The nanobody covers a mostly helical surface of a type II toxin-antitoxin system RelE/ParE family toxin from Hyphomicrobiales. The site mixes aromatic, aliphatic and charged side chains and extends onto a strand near the target's N terminus.

Target sequence: MECRIVFHAKAEAELEQLYEDIAERASPAVAWNFVVGIRDHCLGLSTFPQRGTERVEIMPGLRIIGYRRAVSIVFAVDGERVLILGIFYAGRNITPELLEERL

Starting nanobody (VHH): QWQLVESGGGLVQAGGSLRLSCTASGFTGGLGITAWYRQTAGNEREWVAFITSSGNPDYAKSVKGRFTISRDNAKNTVYLQMNSLKPEDTAVYYCATIPLNFSSKPNNHWGQGTPVTVSS

Backbone model:
Amino acid sequence: MECRIVFHAKAEAELEQLYEDIAERASPAVAWNFVVGIRDHCLGLSTFPQRGTERVEIMPGLRIIGYRRAVSIVFAVDGERVLILGIFYAGRNITPELLEERL
Amino acid sequence: QWQLVESGGGLVQAGGSLRLSCTASGFTGGLGITAWYRQTAGNEREWVAFITSSGNPDYAKSVKGRFTISRDNAKNTVYLQMNSLKPEDTAVYYCATIPLNFSSKPNNHWGQGTPVTVSS
């Protein structure tokens, strides 16, 4: 059974901020393609939700996958859904404080 | 099944105004980041404007100050108000969206397009 992909409101805001950042620094076309790529990468979790690295040292059940070595996608599996918790530039230090209100 | 439909195009004199609409149906999570693009024959689609789900807009330099993008979440619709139209605005206008809350990849993120002709 495929899981539903659901974005937390803060993850959606981070994705939209990423769009705005790339659109200003490169172009709207580059930004659009990058954001669509992230969204499509997240869709892969619908059939393979146990993908990526579990980061128990941050929070139990938290998983992270990368996108193009530029972005980290932070998620958790909750029943029949995958909750996308955060979208961050690669190298960002992801801490429990950053995510605590999103679970 | 979900659909994205543009409307509001037509013929208008230079200096005139048109309001384009982009309406979605079948989207369980509604419209996400939504953009307008335009295309003339033989050219690639050119970005015109976008609006985030929270309503933050941005515009291509060529239309800034003349076009306004807005959204009505109750109607699941994004609008492009085009004022002070010029002949170079003549194109087929397309909307596109990045929906975020679905279980499978949609076939098409673009509508069918609505033609706009601005005569001098």

All structures are modelled, and each outcome reflects a computed assessment of the interface, with no affinity measured. Residues are numbered sequentially along each chain, not by an antibody scheme. Mutations are always in the binder, and each variant is built on and compared with the best design so far.

A35R replaces a CDR1 alanine that rests against target W32. The variant underperforms the starting design in silico. It cannot be placed reliably on the target, probably because a long, charged arginine does not fit where a methyl group meets the indole ring.

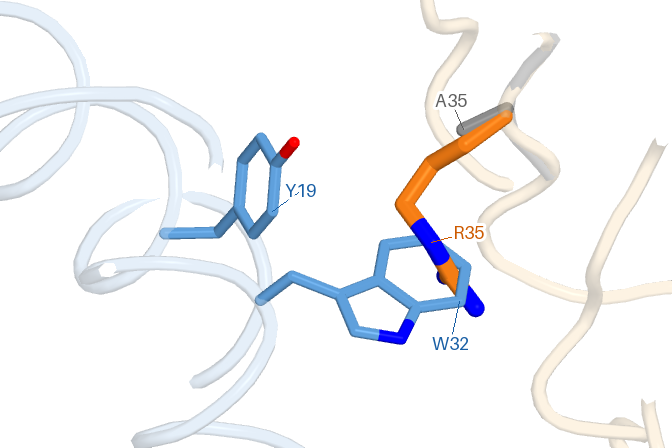
A35R laid onto the earlier pose near target Y19 and W32, with the old side chain gray, the new one orange and target residues blue. Here and below, any dashes link polar atoms that lie close in one sampled model; a bond that most other predictions lack is treated as absent in the text.

I33P/T52R changes a CDR1 and a CDR2 residue that both contact target E16. The pair is predicted to be deleterious, and no dependable binding mode emerges. Proline may distort CDR1, or arginine may crowd the helix despite its complementary charge; the two effects are not separated.

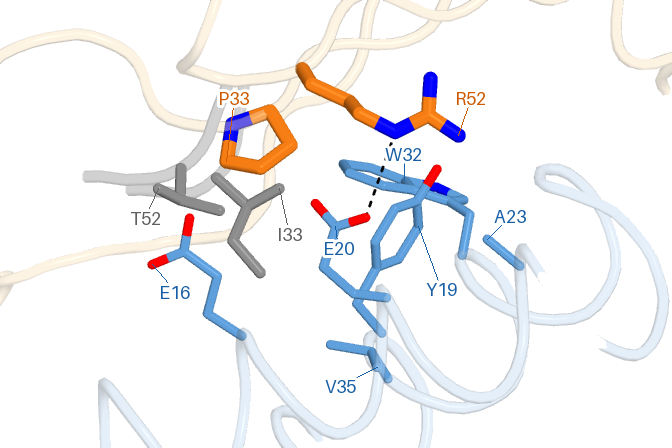
I33P/T52R with target E16, Y19, E20 and W32.

A96F/L100I alters CDR3, where A96 touches target W32 and L100 lies against target F7, E12 and L15. This variant is expected to be a weaker binder. Its placement is uncertain, and crowding of target W32 by the added ring is one plausible cause.

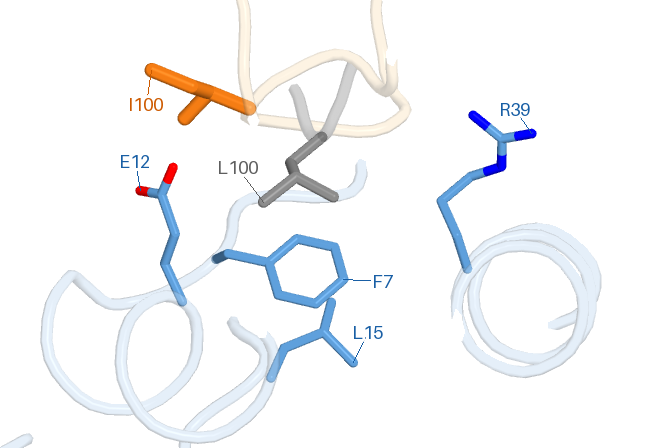
L100I laid onto the earlier pose, with target F7, E12, L15 and R39.

In I98Y/S104D, the original CDR3 isoleucine sits among target W32, V35, V36 and R39, while the serine only grazes target L43. The combination is predicted to be damaging and yields no well-defined complex. Tyrosine may be too large for the site, although the added negative charge could also contribute.

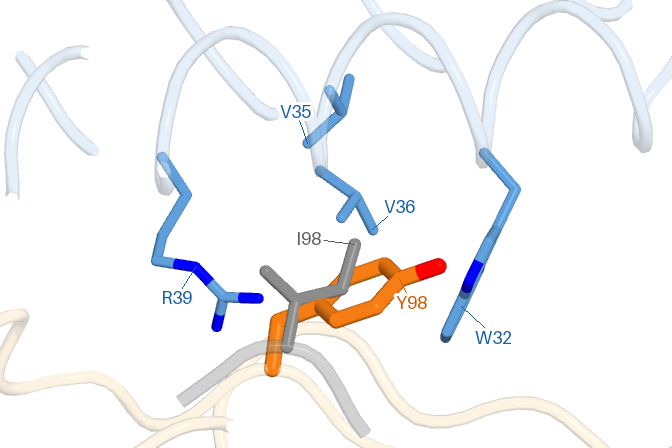
I98Y laid onto the earlier pose, with target W32, V35, V36 and R39.

D58N removes the charge from a CDR2 residue that has no persistent contact with the target. It outperforms the starting design in silico and is carried forward. The asparagine has no regular partner either, and binder K105 loses contact with target L43, so the contacts do not explain the gain. Reduced repulsion from the target's acidic helix is a possibility.

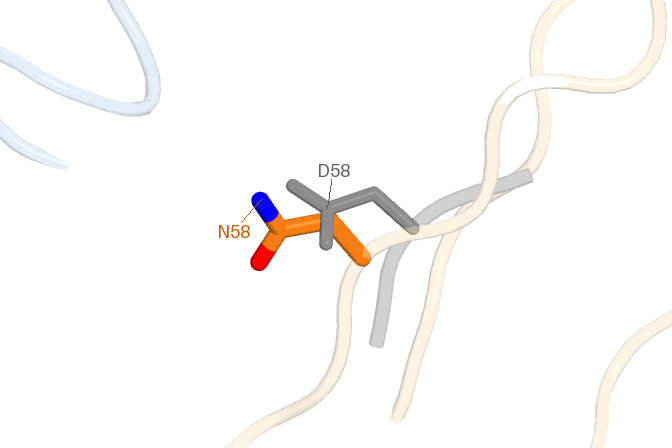
D58N, with no target residue close enough to be drawn.

T34L/F102M exchanges a CDR1 threonine that brushes target W32 and a CDR3 phenylalanine lying against target R39 and L43. The result is predicted to be neutral, and neither mutation is kept. Binder L34 makes no lasting contact and M102 only skims target I5 and L43. A new hydrogen bond from binder N101 to target E12, and contact between binder K105 and target D40, may compensate.

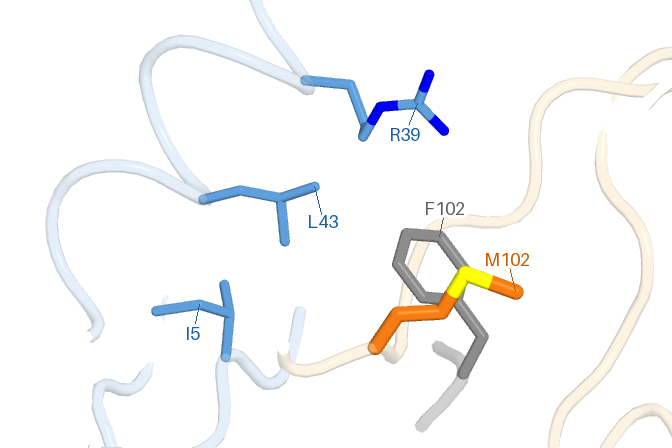
F102M with target I5, R39 and L43.

L100I/N108W changes the leucine that now contacts target F7, E12, L15 and R39, together with a CDR3 asparagine at the edge of target R39. The variant underperforms by a wide margin in silico. With no reliable arrangement to inspect, either the bulky tryptophan or the β-branched isoleucine could be responsible.

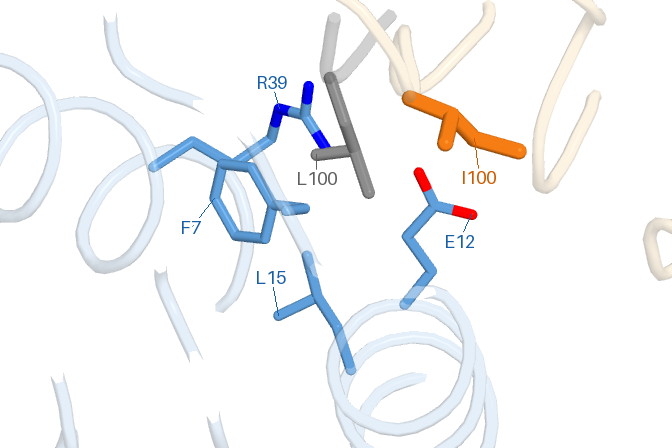
L100I with target F7, E12, L15 and R39.

S54I/N108H involves two peripheral residues, S54 in CDR2 lightly touching target E16 and N108 lightly touching target R39. A weaker binder is expected. H108 reaches target V36, but I54 finds no steady partner and binder F102 loses its contact with target L43. Leaving a hydrophobic side chain unpaired near an acidic surface may add to the cost.

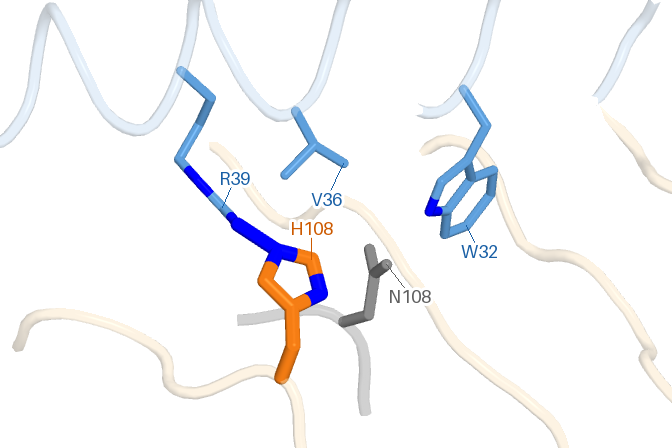
N108H with target W32, V36 and R39.

F50I/F102G removes two aromatic rings, one in CDR2 against target Y19 and P28 and one in CDR3 against target R39 and L43. The pair is predicted to be beneficial, and this variant becomes the best design so far. I50 keeps both contacts and adds target W32, whereas G102 only grazes target I5. Binder Y37 gains a hydrogen bond to target W32, and binder W47 and T52 meet target A29 and Y19, respectively, although the backbone hydrogen bond from binder P99 to target R39 is lost. The smaller residue at position 50 may let the surfaces settle closer, but neither mutation is tested alone.

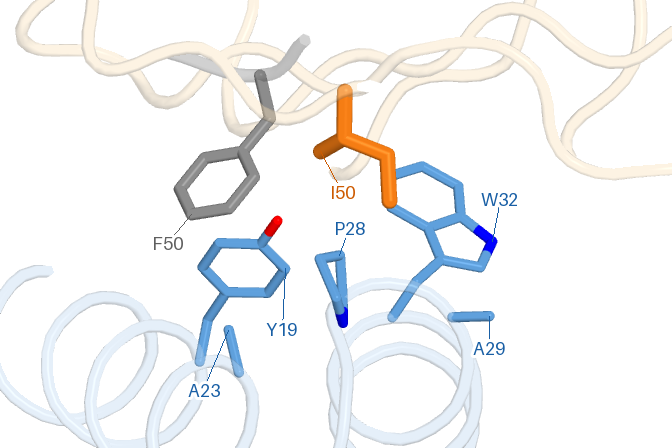
F50I with target Y19, P28, A29 and W32.

I33P/I50F puts proline at a position now touching target E16, Y19 and W32, and restores phenylalanine where isoleucine meets target Y19, P28 and W32. The change is predicted to be severely damaging, and the binder no longer adopts a credible position. Both variants containing P33 behave this way, which suggests that CDR1 accommodates proline poorly, though the restored ring may share the blame.

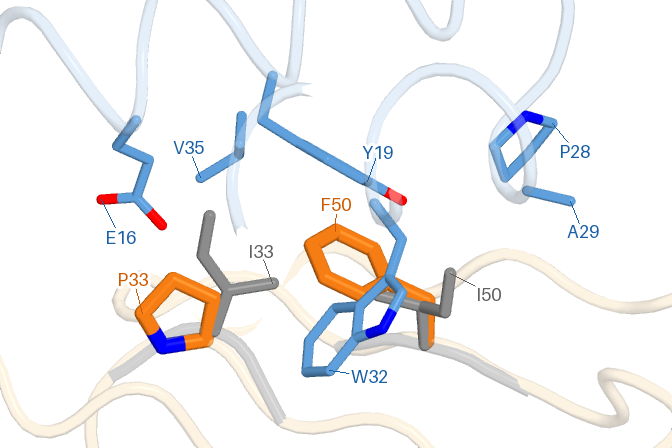
I33P/I50F laid onto the earlier pose, with target E16, Y19, P28 and W32.

I50L/K105P swaps the isoleucine against target Y19, P28 and W32 for its isomer and replaces a CDR3 lysine that no longer has a stable contact. This is expected to be a much weaker binder. P105 reaches target L43, but L50 loses target P28, binder A96 leaves target W32, and binder N101 loses its hydrogen bond to the backbone of target F7. Altered branching at position 50, a stiffened CDR3, or both may unsettle the fit.

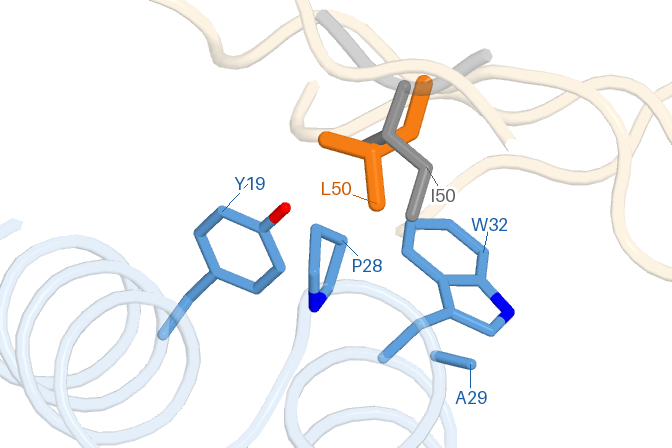
I50L with target Y19, P28, A29 and W32.

I50V/L100F shortens the same isoleucine and enlarges a leucine whose contact is now with target E12. In silico, the variant underperforms markedly. F100 spreads over target E12, L15 and E16, yet V50 retains only target Y19. Binder W47 parts from target A29, and binder N58 loses the hydrogen bond it has by now formed with target Y19. Valine may be too short to bridge the target's two aromatic rings.

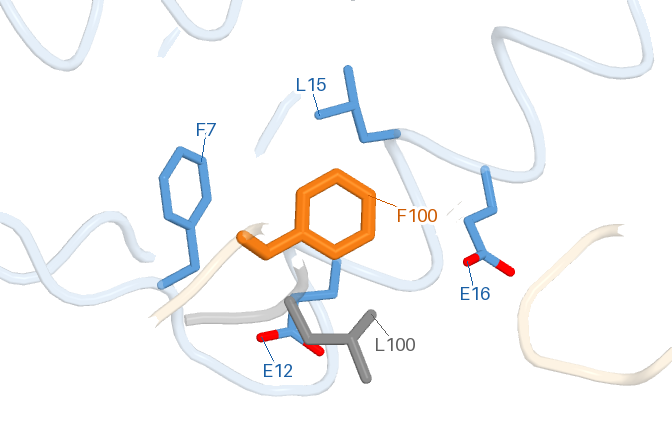
L100F with target F7, E12, L15 and E16.

I50M alone places a flexible, unbranched side chain at the position contacting target Y19, P28 and W32. It is predicted to be strongly deleterious. Methionine keeps only target Y19, binder Y37 loses both its hydrogen bond and its packing with target W32, and binder W47 loses target A29. This single mutation suggests that hydrophobicity is insufficient here, and that the shape of isoleucine also supports the neighbouring framework contacts.

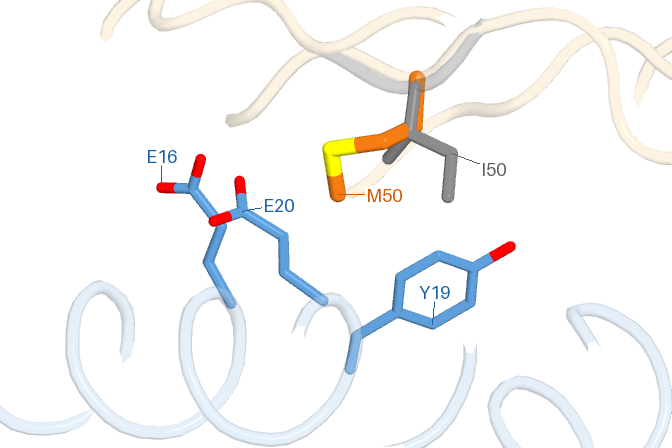
I50M with target E16, Y19 and E20, the old binder laid onto the new pose.

I98P/S103L modifies the CDR3 isoleucine that lies among target W32, V35, V36 and R39, and a serine marginally in touch with target L43. The pair is predicted to be tolerated without advantage and is not retained. P98 keeps all those partners except target V35, while L103 brushes target I5 and L43. New hydrogen bonds, a backbone one between binder S104 and target S46 and another between binder H109 and target R39, may offset the loss of that between binder Y37 and target W32.

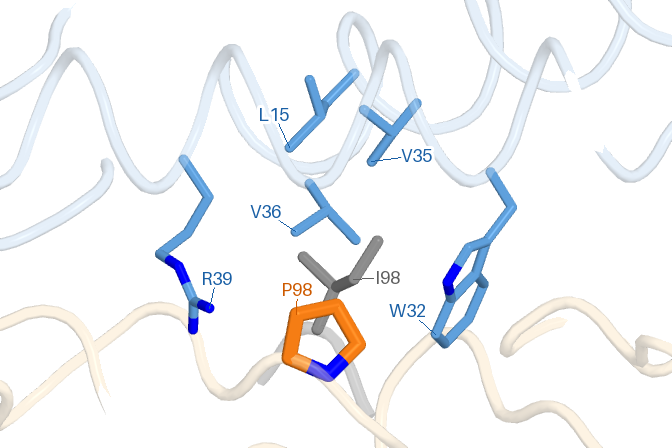
I98P with target W32, V35, V36 and R39.

N58S/L100I replaces the asparagine that hydrogen-bonds to target Y19 and rests on target P28, along with the leucine next to target E12. The predicted effect is neutral, so the best design so far is unchanged. S58 keeps only target P28 and I100 has no sustained contact, but binder T52 and H109 gain hydrogen bonds to target E16 and R39, respectively, perhaps balancing the losses. The earlier results with L100I may therefore reflect its accompanying mutations or the different background.

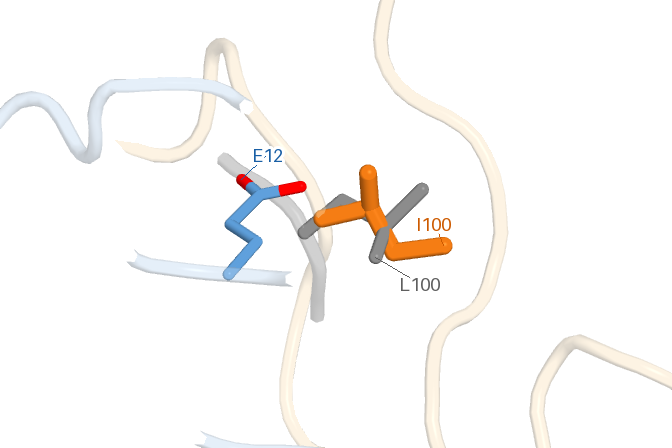
L100I with target E12.

I50Q/L100I combines that same change beside target E12 with a polar amide in place of the isoleucine against target Y19, P28 and W32. A far weaker binder is expected. Q50 touches and hydrogen-bonds to target Y19 but gives up the other two, and binder Y37 and W47 disengage from target W32 and A29. I100 contacts target F7 and E12. Because L100I is tolerated alongside N58S, glutamine is the likelier cause, its hydrogen bond apparently a poor substitute for nonpolar packing.

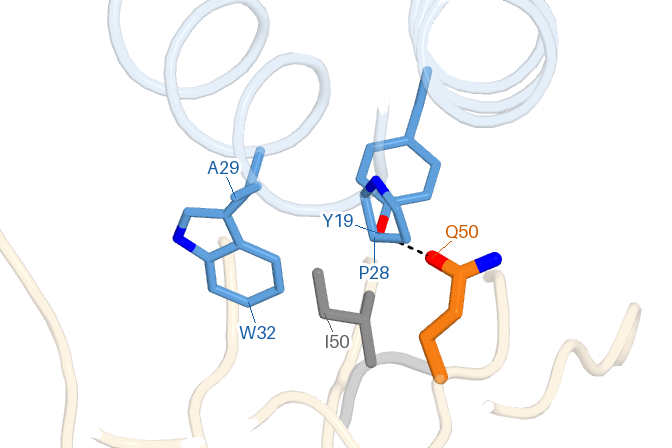
I50Q with target Y19, P28, A29 and W32.

I33M/T34S changes adjacent CDR1 residues, the first against target E16, Y19 and W32 and the second just reaching target W32. The variant outperforms the best design so far in silico, and both mutations are kept. Each position retains its partners, while binder P99 regains its backbone hydrogen bond to target R39 and binder Y37 loses packing against target W32. The contacts do not clearly explain the gain, though a flexible methionine and a smaller serine may ease the fit of the loop.

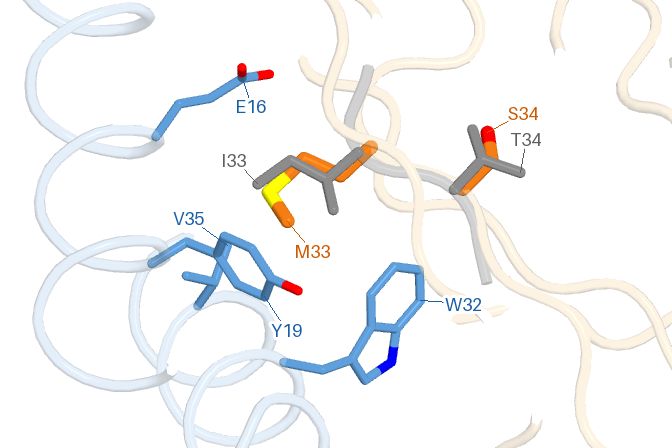
I33M/T34S with target E16, Y19, W32 and V35.

N58F substitutes an aromatic ring for the amide that hydrogen-bonds to target Y19 and touches target P28. The mutation is predicted to be deleterious. F58 covers more surface, meeting target Y19, E20, A23 and P28, but cannot make the hydrogen bond. Since the serine variant also lacks that bond and is tolerated, the bulk of the ring may matter as well.

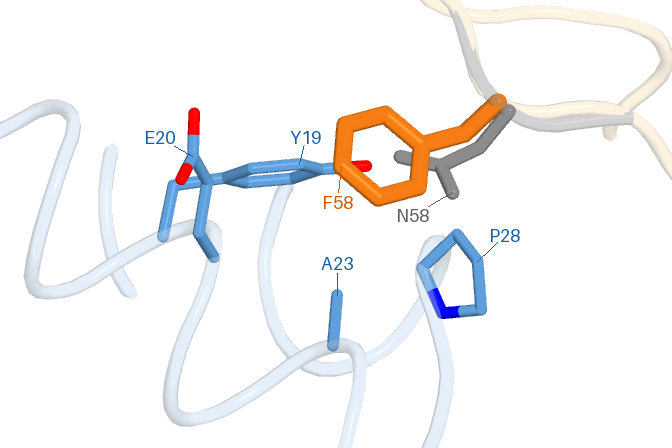
N58F with target Y19, E20, A23 and P28.

The best design overall carries I33M/T34S/F50I/D58N/F102G. It is expected to be a much stronger binder than the starting nanobody, and its interface is modelled with confidence.

Final sequence: QWQLVESGGGLVQAGGSLRLSCTASGFTGGLGMSAWYRQTAGNEREWVAIITSSGNPNYAKSVKGRFTISRDNAKNTVYLQMNSLKPEDTAVYYCATIPLNGSSKPNNHWGQGTPVTVSS

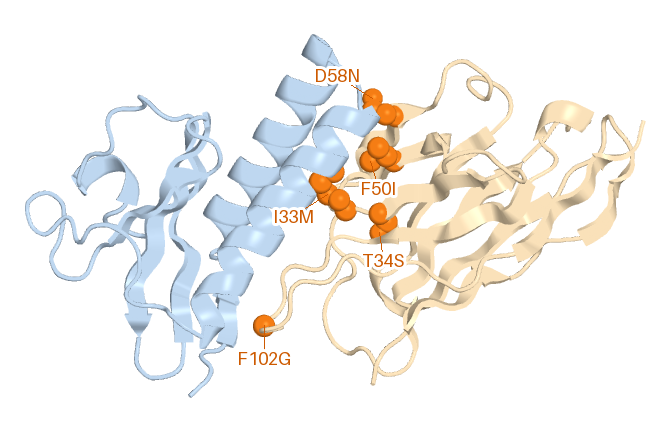
The final complex, with the target pale blue, the binder pale orange and side chains that differ from the start shown as orange spheres.

For this target, the predictions favor closely fitted nonpolar side chains around target Y19, P28 and W32. Binder position 50 does best with isoleucine, which reaches all three; methionine is much poorer, as are the combinations containing leucine, valine or glutamine. Methionine at binder position 33, paired with serine at 34, spans target E16, Y19 and W32. Small alanines at binder positions 35 and 96 leave room for target W32, and framework W47 covers target P28 and A29. In CDR3, a compact nonpolar residue at 98 lies along the target helix from W32 to R39, the P99 backbone hydrogen-bonds to target R39, and L100 meets target F7, E12, L15 and R39, while position 102 needs no aromatic ring.

Along CDR2, the predictions favor neutral polar groups, with binder S53, N56 and N58 hydrogen-bonding to target E16, E20 and Y19, respectively. They disfavor arginine at binder position 35 and aspartate or phenylalanine at 58. On the less direct evidence of paired mutations, they also disfavor proline at 33 and aromatic side chains at 96 or 98.